Talking through a nanobody against a bacterial DUF2442 domain-containing protein

Our target is a DUF2442 domain-containing protein from bacteria.

Target, numbered sequentially: MYWDVVEARVLGTLEFAVTFADGLSGKVKILPTHLYGVFEKLRDPDFFKELRVTDGFVSWPGDIDIAPDAMYREIKSKGTWVLE

Starting nanobody, also numbered sequentially: QVQLVESGGGLVQVGGSLRLSCVVSGSVPSLNIMGWYRQAPGKRREMVADINTHGIRAYAGSVKGRFTISRDNAKKTSYLQMNNVKPEDTGVYYCRLLADRDYWGQGTQVTVSS

Predicted complex (target, then binder):
């Protein structure tokens, strides 16, 4: 799919860059207010840096991922996606 | 008040597919986690999948690659697509909403037959 992620890298605290299959790129910033319950471990910088691309998804160890379609839409519209 | 209503449970053959839905009624904070949990006879209730308001997802290892959680925020609905089901997927599936407090549905039975 054109919204498949092909590359991702950590930029800093709760922030990463992504490149999609069609060449679109942008940044994602996650505010800590979303990271509770099962997602709380994403707040740990050592865990967050383990970010990788799996089958077109941004993912972390422990079977955590982000579906790329919403991320693609926000980045195409605004250049960045802030998960507030 | 807040109610969670599951639907889509039933009998499914090994290797088959089933889709569960959970509709939330009532007023809840927009920042929340919707999820699916299951309990097999004689076992503890276990997490199957969680999804937050912005679509970050977590899965139990035993279902990753076979089950997909999604949500429609406008309809206040979560979905669990169960593919390639196995006998060990048999159990009561509960919808969960973690928001200002922890809300649970009453559960829907899923039975995988050979």
């Amino acid at each position: 799919m054109y919204w498949d992620v092909v590359e991702a890298r950590v930029l800093g605290t709760l922030e990463f860059a992504v490149t999609f299959a069609d060449g679109l790129s942008g940044k994602v910033k996650i505010l800590p207010t979303h990271l509770y319950g099962v997602f709380e471990k994403l707040r740990d910088p050592d865990f967050f840096k383990e970010l990788r691309v799996t089958d077109g998804f941004v993912s972390w160890p422990g079977d955590i991922d982000i579906a790329p379609d919403a991320m693609y839409r926000e980045i195409k519209s605004k250049g960045t996606w802030v998960l507030e | 008040q807040v109610q969670l209503v599951e639907s889509g449970g039933g009998l499914v053959q090994v290797g088959g597919s089933l889709r569960l839905s959970c509709v939330v009624s009532g007023s809840v904070p927009s920042l929340n986690i919707m999820g699916w949990y299951r309990q097999a006879p004689g076992k503890r209730r276990e997490m199957v999948a969680d999804i937050n308001t912005h679509g970050i997802r977590a899965y139990a290892g035993s279902v990753k690659g076979r089950f997909t959680i999604s949500r429609d925020n406008a309809k206040k609905t979560s979905y669990l697509q169960m593919n390639n089901v196995k006998p060990e997927d048999t159990g009561v599936y509960y919808c969960r909403l973690l928001a200002d407090r922890d809300y649970w549905g009453q559960g829907t039975q899923v039975t995988v037959s050979s």

Everything I say about structure and binding comes from computation; none of it has been measured.

1. With R57->H/Y59->K in place, the target is predicted to be engaged far worse than by the incumbent, which for now is the starting design. Both residues sit in CDR2. R57 forms a salt bridge with the target's D65, pairs with it backbone to backbone, and also touches A67. Y59 makes a backbone pair with D63. For the double mutant the model settles on no reliable placement, so we can't read its new contacts. One plausible factor is that histidine carries much less positive charge than arginine to set against D65. The incumbent stays.

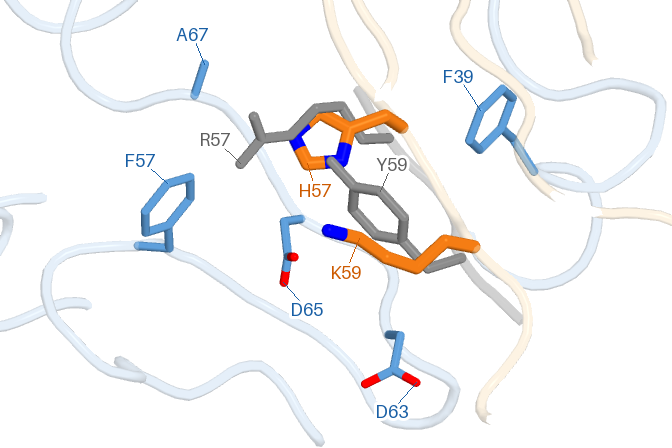
R57->H/Y59->K in close-up, with the old side chains gray, the new ones orange and target residues F39, F57, D63, D65 and A67 blue. These views use one predicted model apiece and draw its polar contacts as dashes; the text goes by what most predictions agree on, which may be fewer bonds.

2. In terms of binding the target, D50->V/R57->W presumably makes the binder far inferior to the incumbent. Both positions are in CDR2. D50 rests against the target's V38, while R57 holds D65 by charge and by backbone. Again the modelled pose can't be trusted, so the fate of those contacts is unknown. Tryptophan is large but uncharged, so it can't replace the salt bridge, and that may be part of the problem. The two mutations came together, though, so neither takes the blame alone. Nothing is carried forward.

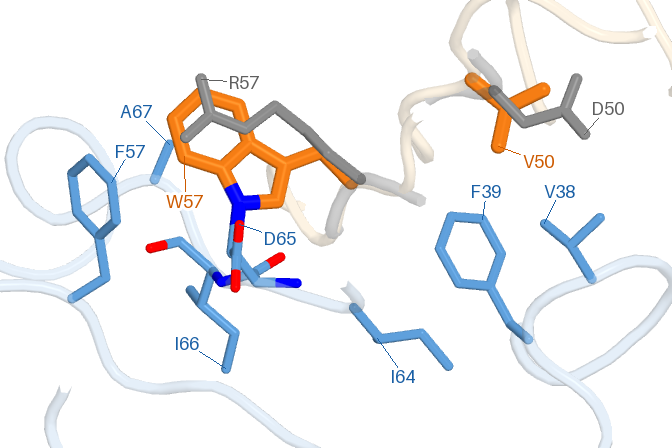
D50->V/R57->W in close-up, with target residues V38, F39, F57, I64, D65, I66 and A67.

3. Note on I33->V/R57->L: predicted binding goes down, and by a large margin. I33, in CDR1, sits against the target's Y36 and F39, a greasy, aromatic pair. R57 is our CDR2 arginine facing D65. The variant gets no dependable pose. Valine is a little smaller than isoleucine, and leucine has no charge to offer D65; the second loss looks the heavier, but this round can't separate them. We keep the incumbent, with I33 and R57 intact.

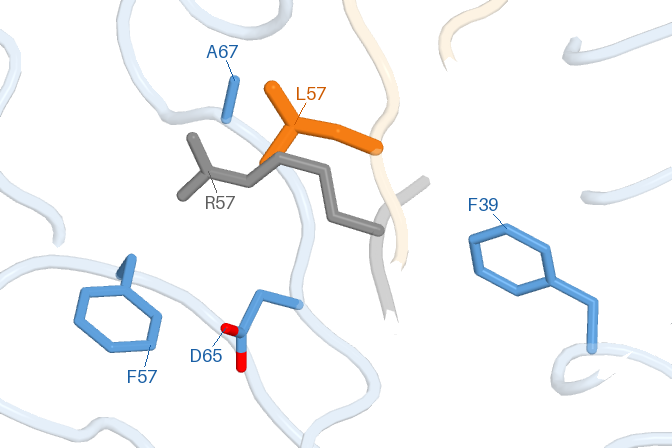
R57->L in close-up, with target residues F39, F57, D65 and A67.

4. Affinity annotation for I33->T/D50->E: a predicted decline from the incumbent, plain rather than drastic. In the incumbent, I33 packs against Y36 and F39, and D50 lies against V38. The model is unsure where the new threonine and glutamate end up. Threonine is more polar than isoleucine, which may suit an aromatic neighbourhood less well. Glutamate keeps the negative charge of aspartate but is longer, so keeping the charge isn't enough to rescue the pair. The incumbent still stands.

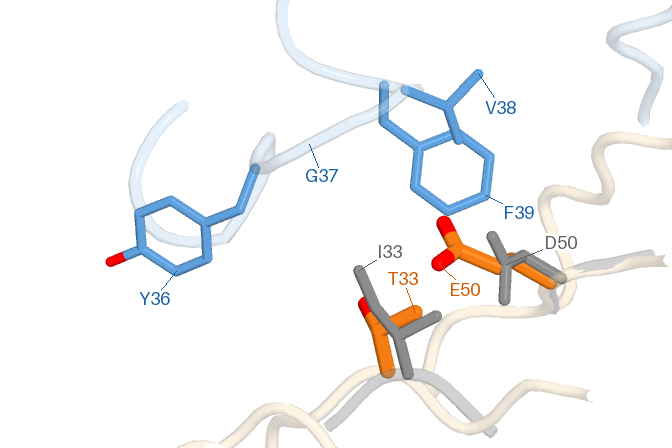
I33->T/D50->E in close-up, with target residues Y36, G37, V38 and F39.

5. According to the structural model, H54->V increases binding to the target. This is a single mutation in CDR2. H54 hydrogen-bonds to the target's H34 and packs against H34, W81 and L83. Valine gives up that hydrogen bond and the W81 contact, but keeps H34 and L83. Nearby, the side chain of N52 now hydrogen-bonds to the backbone of H34, and I56 reaches I30. A nonpolar side chain probably suits L83 better than histidine does. V54 goes into the new incumbent.

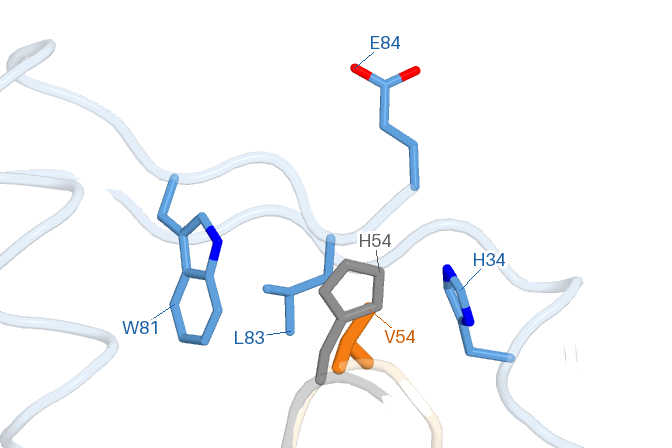
H54->V in close-up, with target residues H34, W81, L83 and E84.

6. With I51->L/I56->Y in place, the target is predicted to be engaged far worse than by the incumbent. I51 only grazes F39. I56 is much busier: this CDR2 side chain lies among the target's I30, F39, L42, I66 and L83, nearly all aliphatic. The variant has no trustworthy pose of its own. Tyrosine brings bulk and a polar hydroxyl to that greasy setting, which may be why the pair fails, although the leucine at 51 can't be cleared from this round. Both isoleucines stay.

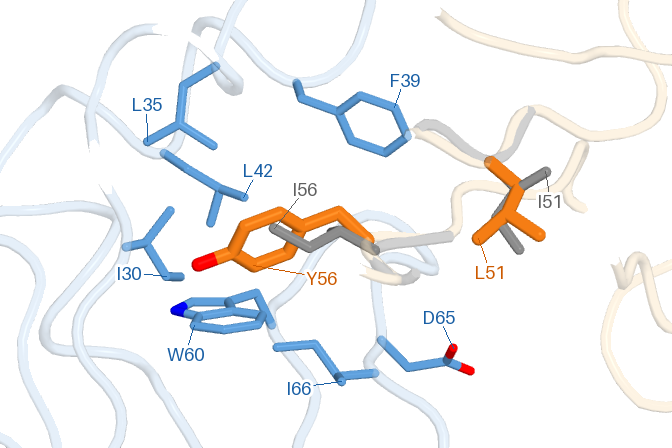
I51->L/I56->Y, laid onto the earlier design's pose, with target residues I30, L35, F39, L42, W60, D65 and I66.

7. In terms of binding the target, R57->M presumably makes the binder far inferior to the incumbent. Here position 57 changes alone, and the pose is readable. Methionine keeps the backbone pair with D65 and touches the target's F57, D65, I66 and A67, more neighbours than arginine packs against. What disappears is the salt bridge to D65. So the likeliest reading is that the charge matters more here than extra nonpolar contact. R57 remains.

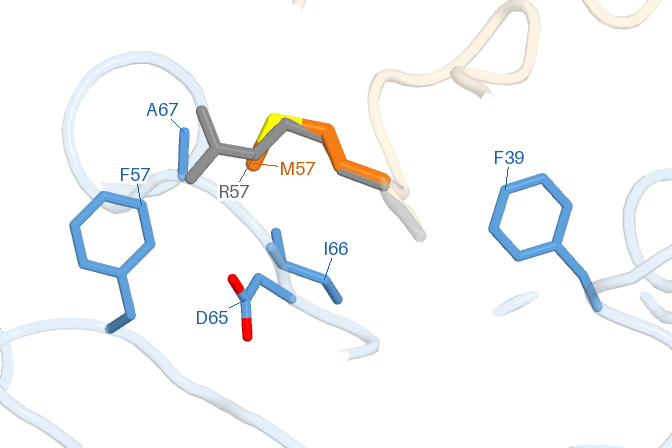
R57->M in close-up, with target residues F39, F57, D65, I66 and A67.

8. Note on I33->L/D50->W: predicted binding goes down, plainly though not drastically. Leucine at 33 still packs against Y36 and F39, just as isoleucine does. Tryptophan at 50 still meets V38 and F39, the same two residues aspartate touches. So the list of contacts is unchanged, and it doesn't explain the decline. We can only say that this pair is not an improvement in the model, and that neither half has been tested by itself. The incumbent keeps I33 and D50.

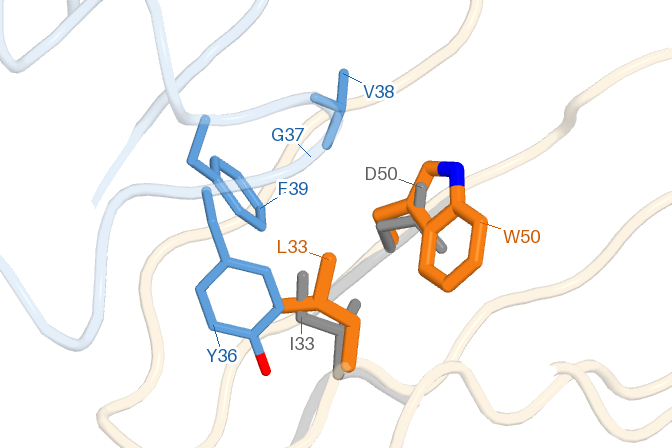
I33->L/D50->W in close-up, with target residues Y36, G37, V38 and F39.

9. Affinity annotation for N52->S/V54->A: a steep predicted decline from the incumbent. Before the change, N52's side chain hydrogen-bonds to the backbone of H34 and packs on F39, while V54 covers H34 and L83. Afterwards, serine keeps only F39 and alanine only L83. The backbone of L98, in CDR3, picks up a hydrogen bond to Y36, but that evidently doesn't compensate. Both new side chains are smaller, and the lost contact with H34 is a reasonable suspect. N52 and V54 stay in place.

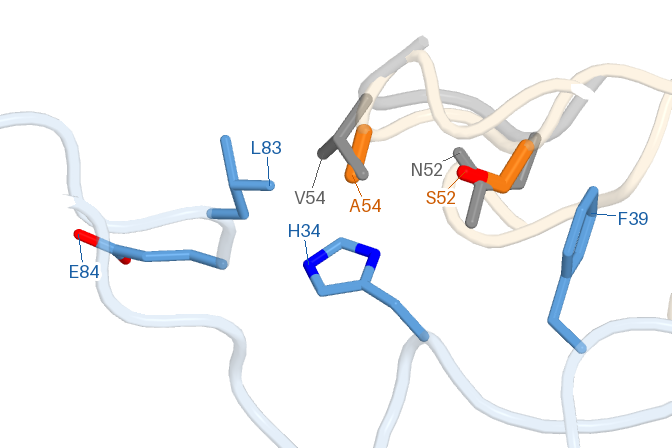
N52->S/V54->A in close-up, with target residues H34, F39, L83 and E84.

10. According to the structural model, I56->V/A58->G decreases binding to the target, and by a lot. I56 sits in the greasy patch of I30, F39, L42, I66 and L83; A58 packs against V38 and F39. No pose for the variant is reliable enough to interpret. Both mutations trim nonpolar surface, which may cost contact where the target is mostly nonpolar, but the round doesn't tell us which trim matters more. Both residues are retained.

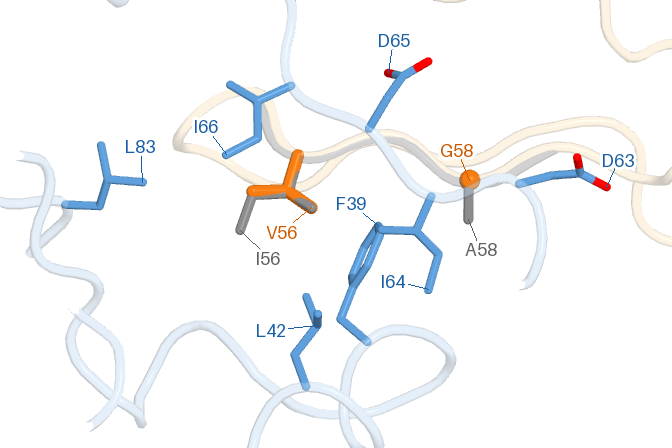
I56->V/A58->G, laid onto the earlier design's pose, with target residues F39, L42, D63, I64, D65, I66 and L83.

11. With N52->S/V54->Y in place, the target is predicted to be engaged far worse than by the incumbent. On paper the contacts look generous. Serine hydrogen-bonds to H34 and packs on H34 and F39. Tyrosine packs on H34, W81, L83 and E84, where valine had only H34 and L83. The backbones of L31 and L98 each gain a hydrogen bond to Y36. So the contacts don't account for the result, and it's a useful warning that a longer list need not mean stronger predicted binding. Again, N52 and V54 hold.

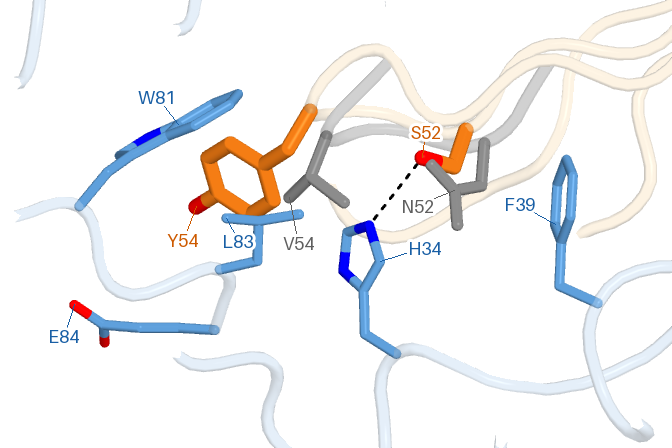
N52->S/V54->Y in close-up, with target residues H34, F39, W81, L83 and E84.

12. In terms of binding the target, L31->N/I56->L presumably makes the binder superior to the incumbent. In CDR1, L31 packs on H34 and Y36. Asparagine there hydrogen-bonds through its side chain to the backbone of T33, and it also hydrogen-bonds to Y36, including through its own backbone. In CDR2, leucine at 56 keeps F39, L42 and I66, gains W60, and gives up I30 and L83. G55 now pairs backbone to backbone with A67. Asparagine's polarity probably helps at 31, but the credit is shared. Both mutations are carried forward.

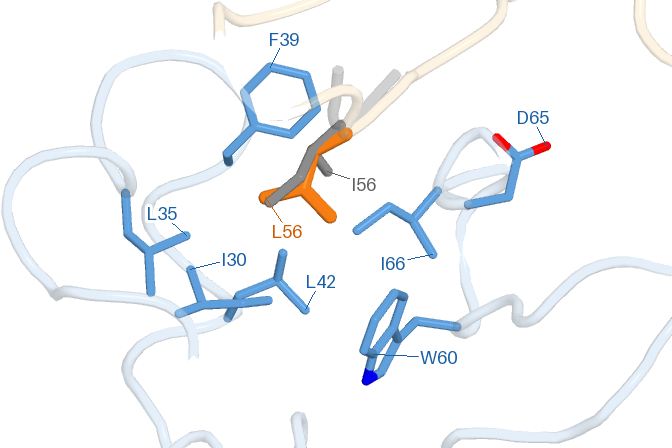
I56->L in close-up, with target residues I30, L35, F39, L42, W60, D65 and I66.

13. Note on G55->F/L98->E: predicted binding goes up. Position 55 is in CDR2, and phenylalanine keeps glycine's backbone pair with A67 while adding packing against A70 and W81. Position 98 is in CDR3, where glutamate still packs on Y36, as leucine did. One hydrogen bond from N31 to Y36 is lost, though its backbone one remains. The aromatic ring at 55 offers nonpolar surface that glycine lacks, which plausibly contributes; the share due to E98 is unknown. Both join the new incumbent.

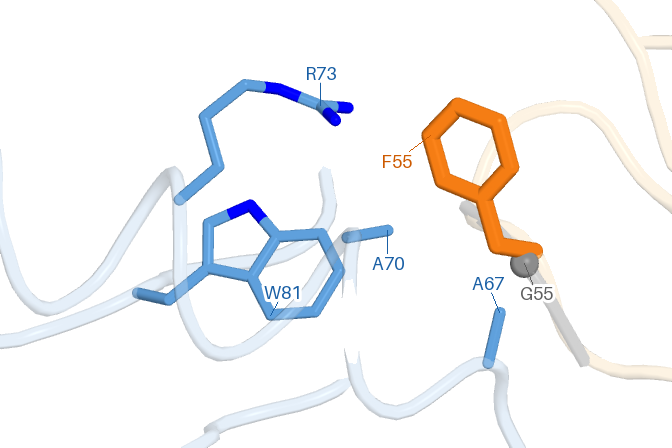
G55->F in close-up, with target residues A67, A70, R73 and W81.

14. Affinity annotation for V54->M: no real departure from the incumbent is predicted. Methionine keeps valine's contacts with H34 and L83 and adds I30. Meanwhile N32, in CDR1, loses a backbone hydrogen bond to Y36. The gain and the loss may roughly cancel. Either way, a longer nonpolar side chain seems tolerated here, and the incumbent keeps V54.

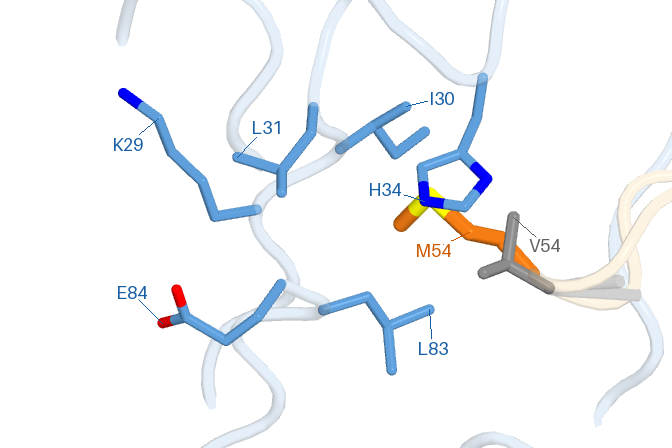
V54->M in close-up, with target residues K29, I30, L31, H34, L83 and E84.

15. According to the structural model, N31->Y/R57->L strongly decreases binding to the target. Tyrosine at 31 packs on T33, H34 and E84 and keeps the backbone hydrogen bond to Y36, but loses asparagine's side-chain bond to the backbone of T33. Leucine at 57 keeps the backbone pair with D65 and the packing on D65 and A67, but not the salt bridge. The binder's K64 now forms a salt bridge with D65, and L56 lets go of I30. The missing arginine charge is again a likely contributor, though not an isolated one. N31 and R57 stay.

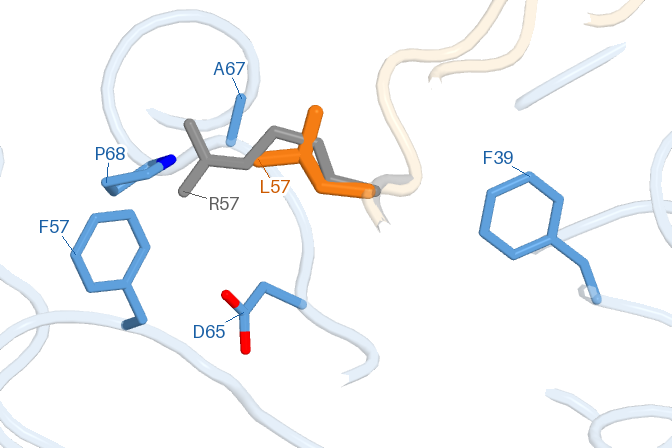
R57->L in close-up, with target residues F39, F57, D65, A67 and P68.

16. With Y59->R in place, the target is predicted to be engaged worse than by the incumbent. The loss is plain, not huge. Tyrosine's listed contact is a backbone pair with D63, and arginine keeps it. You might expect a positive charge to welcome D63, yet no new salt bridge appears in the model. The contacts leave the drop unexplained. Y59 remains.

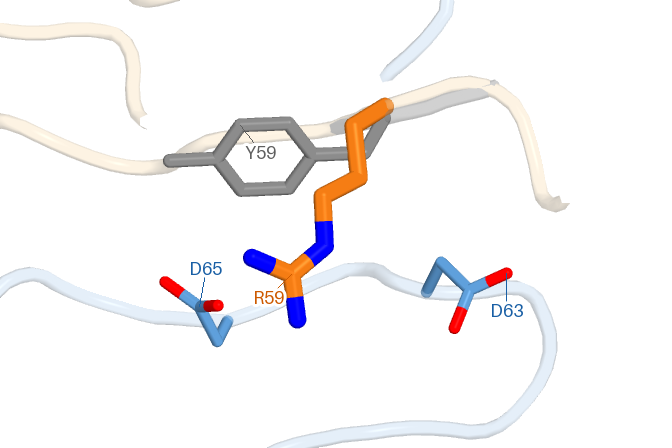
Y59->R in close-up, with target residues D63 and D65.

17. In terms of binding the target, I51->V presumably makes the binder on par with the incumbent. This CDR2 residue makes only marginal contact with F39, and valine does the same. A small trim of a nonpolar side chain at the edge of the contact would be expected to change little. The incumbent keeps I51.

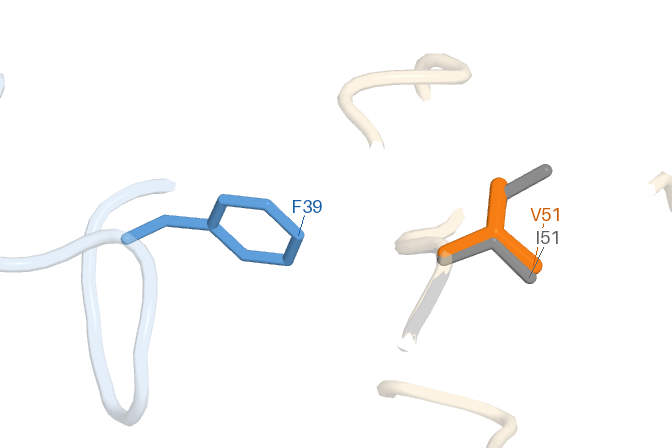
I51->V in close-up, with target residue F39.

So the overall best is the design from round 13. It carries L31->N, H54->V, G55->F, I56->L and L98->E, and it is predicted to bind far better than the start.

Final nanobody: QVQLVESGGGLVQVGGSLRLSCVVSGSVPSNNIMGWYRQAPGKRREMVADINTVFLRAYAGSVKGRFTISRDNAKKTSYLQMNNVKPEDTGVYYCRLEADRDYWGQGTQVTVSS

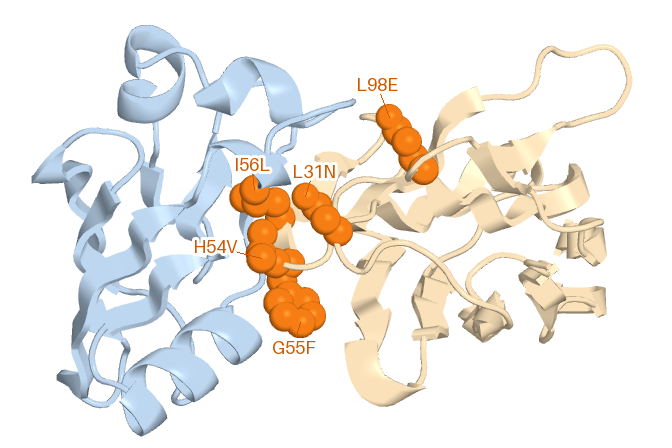
The whole final complex, target pale blue and binder pale orange, with the side chains that differ from the start as orange spheres.

What does this target want from a binder? The predictions favor a CDR2-centred interface. At 57, keep arginine facing D65: every replacement tried falls far behind, and methionine shows it alone. At 54, a modest nonpolar side chain suits H34 and L83; valine beats histidine, and methionine matches valine. At 56, favor leucine or isoleucine among the target's greasy residues; tyrosine and valine both fail, though each with a partner. Phenylalanine at 55 looks useful beside A70 and W81, and asparagine at 31 near T33 and Y36, but both arrived in pairs, as did glutamate at 98.

Keep I33, D50, N52 and A58 by default, since changes there lost only in combination. Keep Y59 too: arginine alone is worse. Position 51 tolerates valine. K64, with its salt bridge to D63, was never varied. Above all, avoid giving up the charge opposite D65, and don't trust extra contacts by themselves.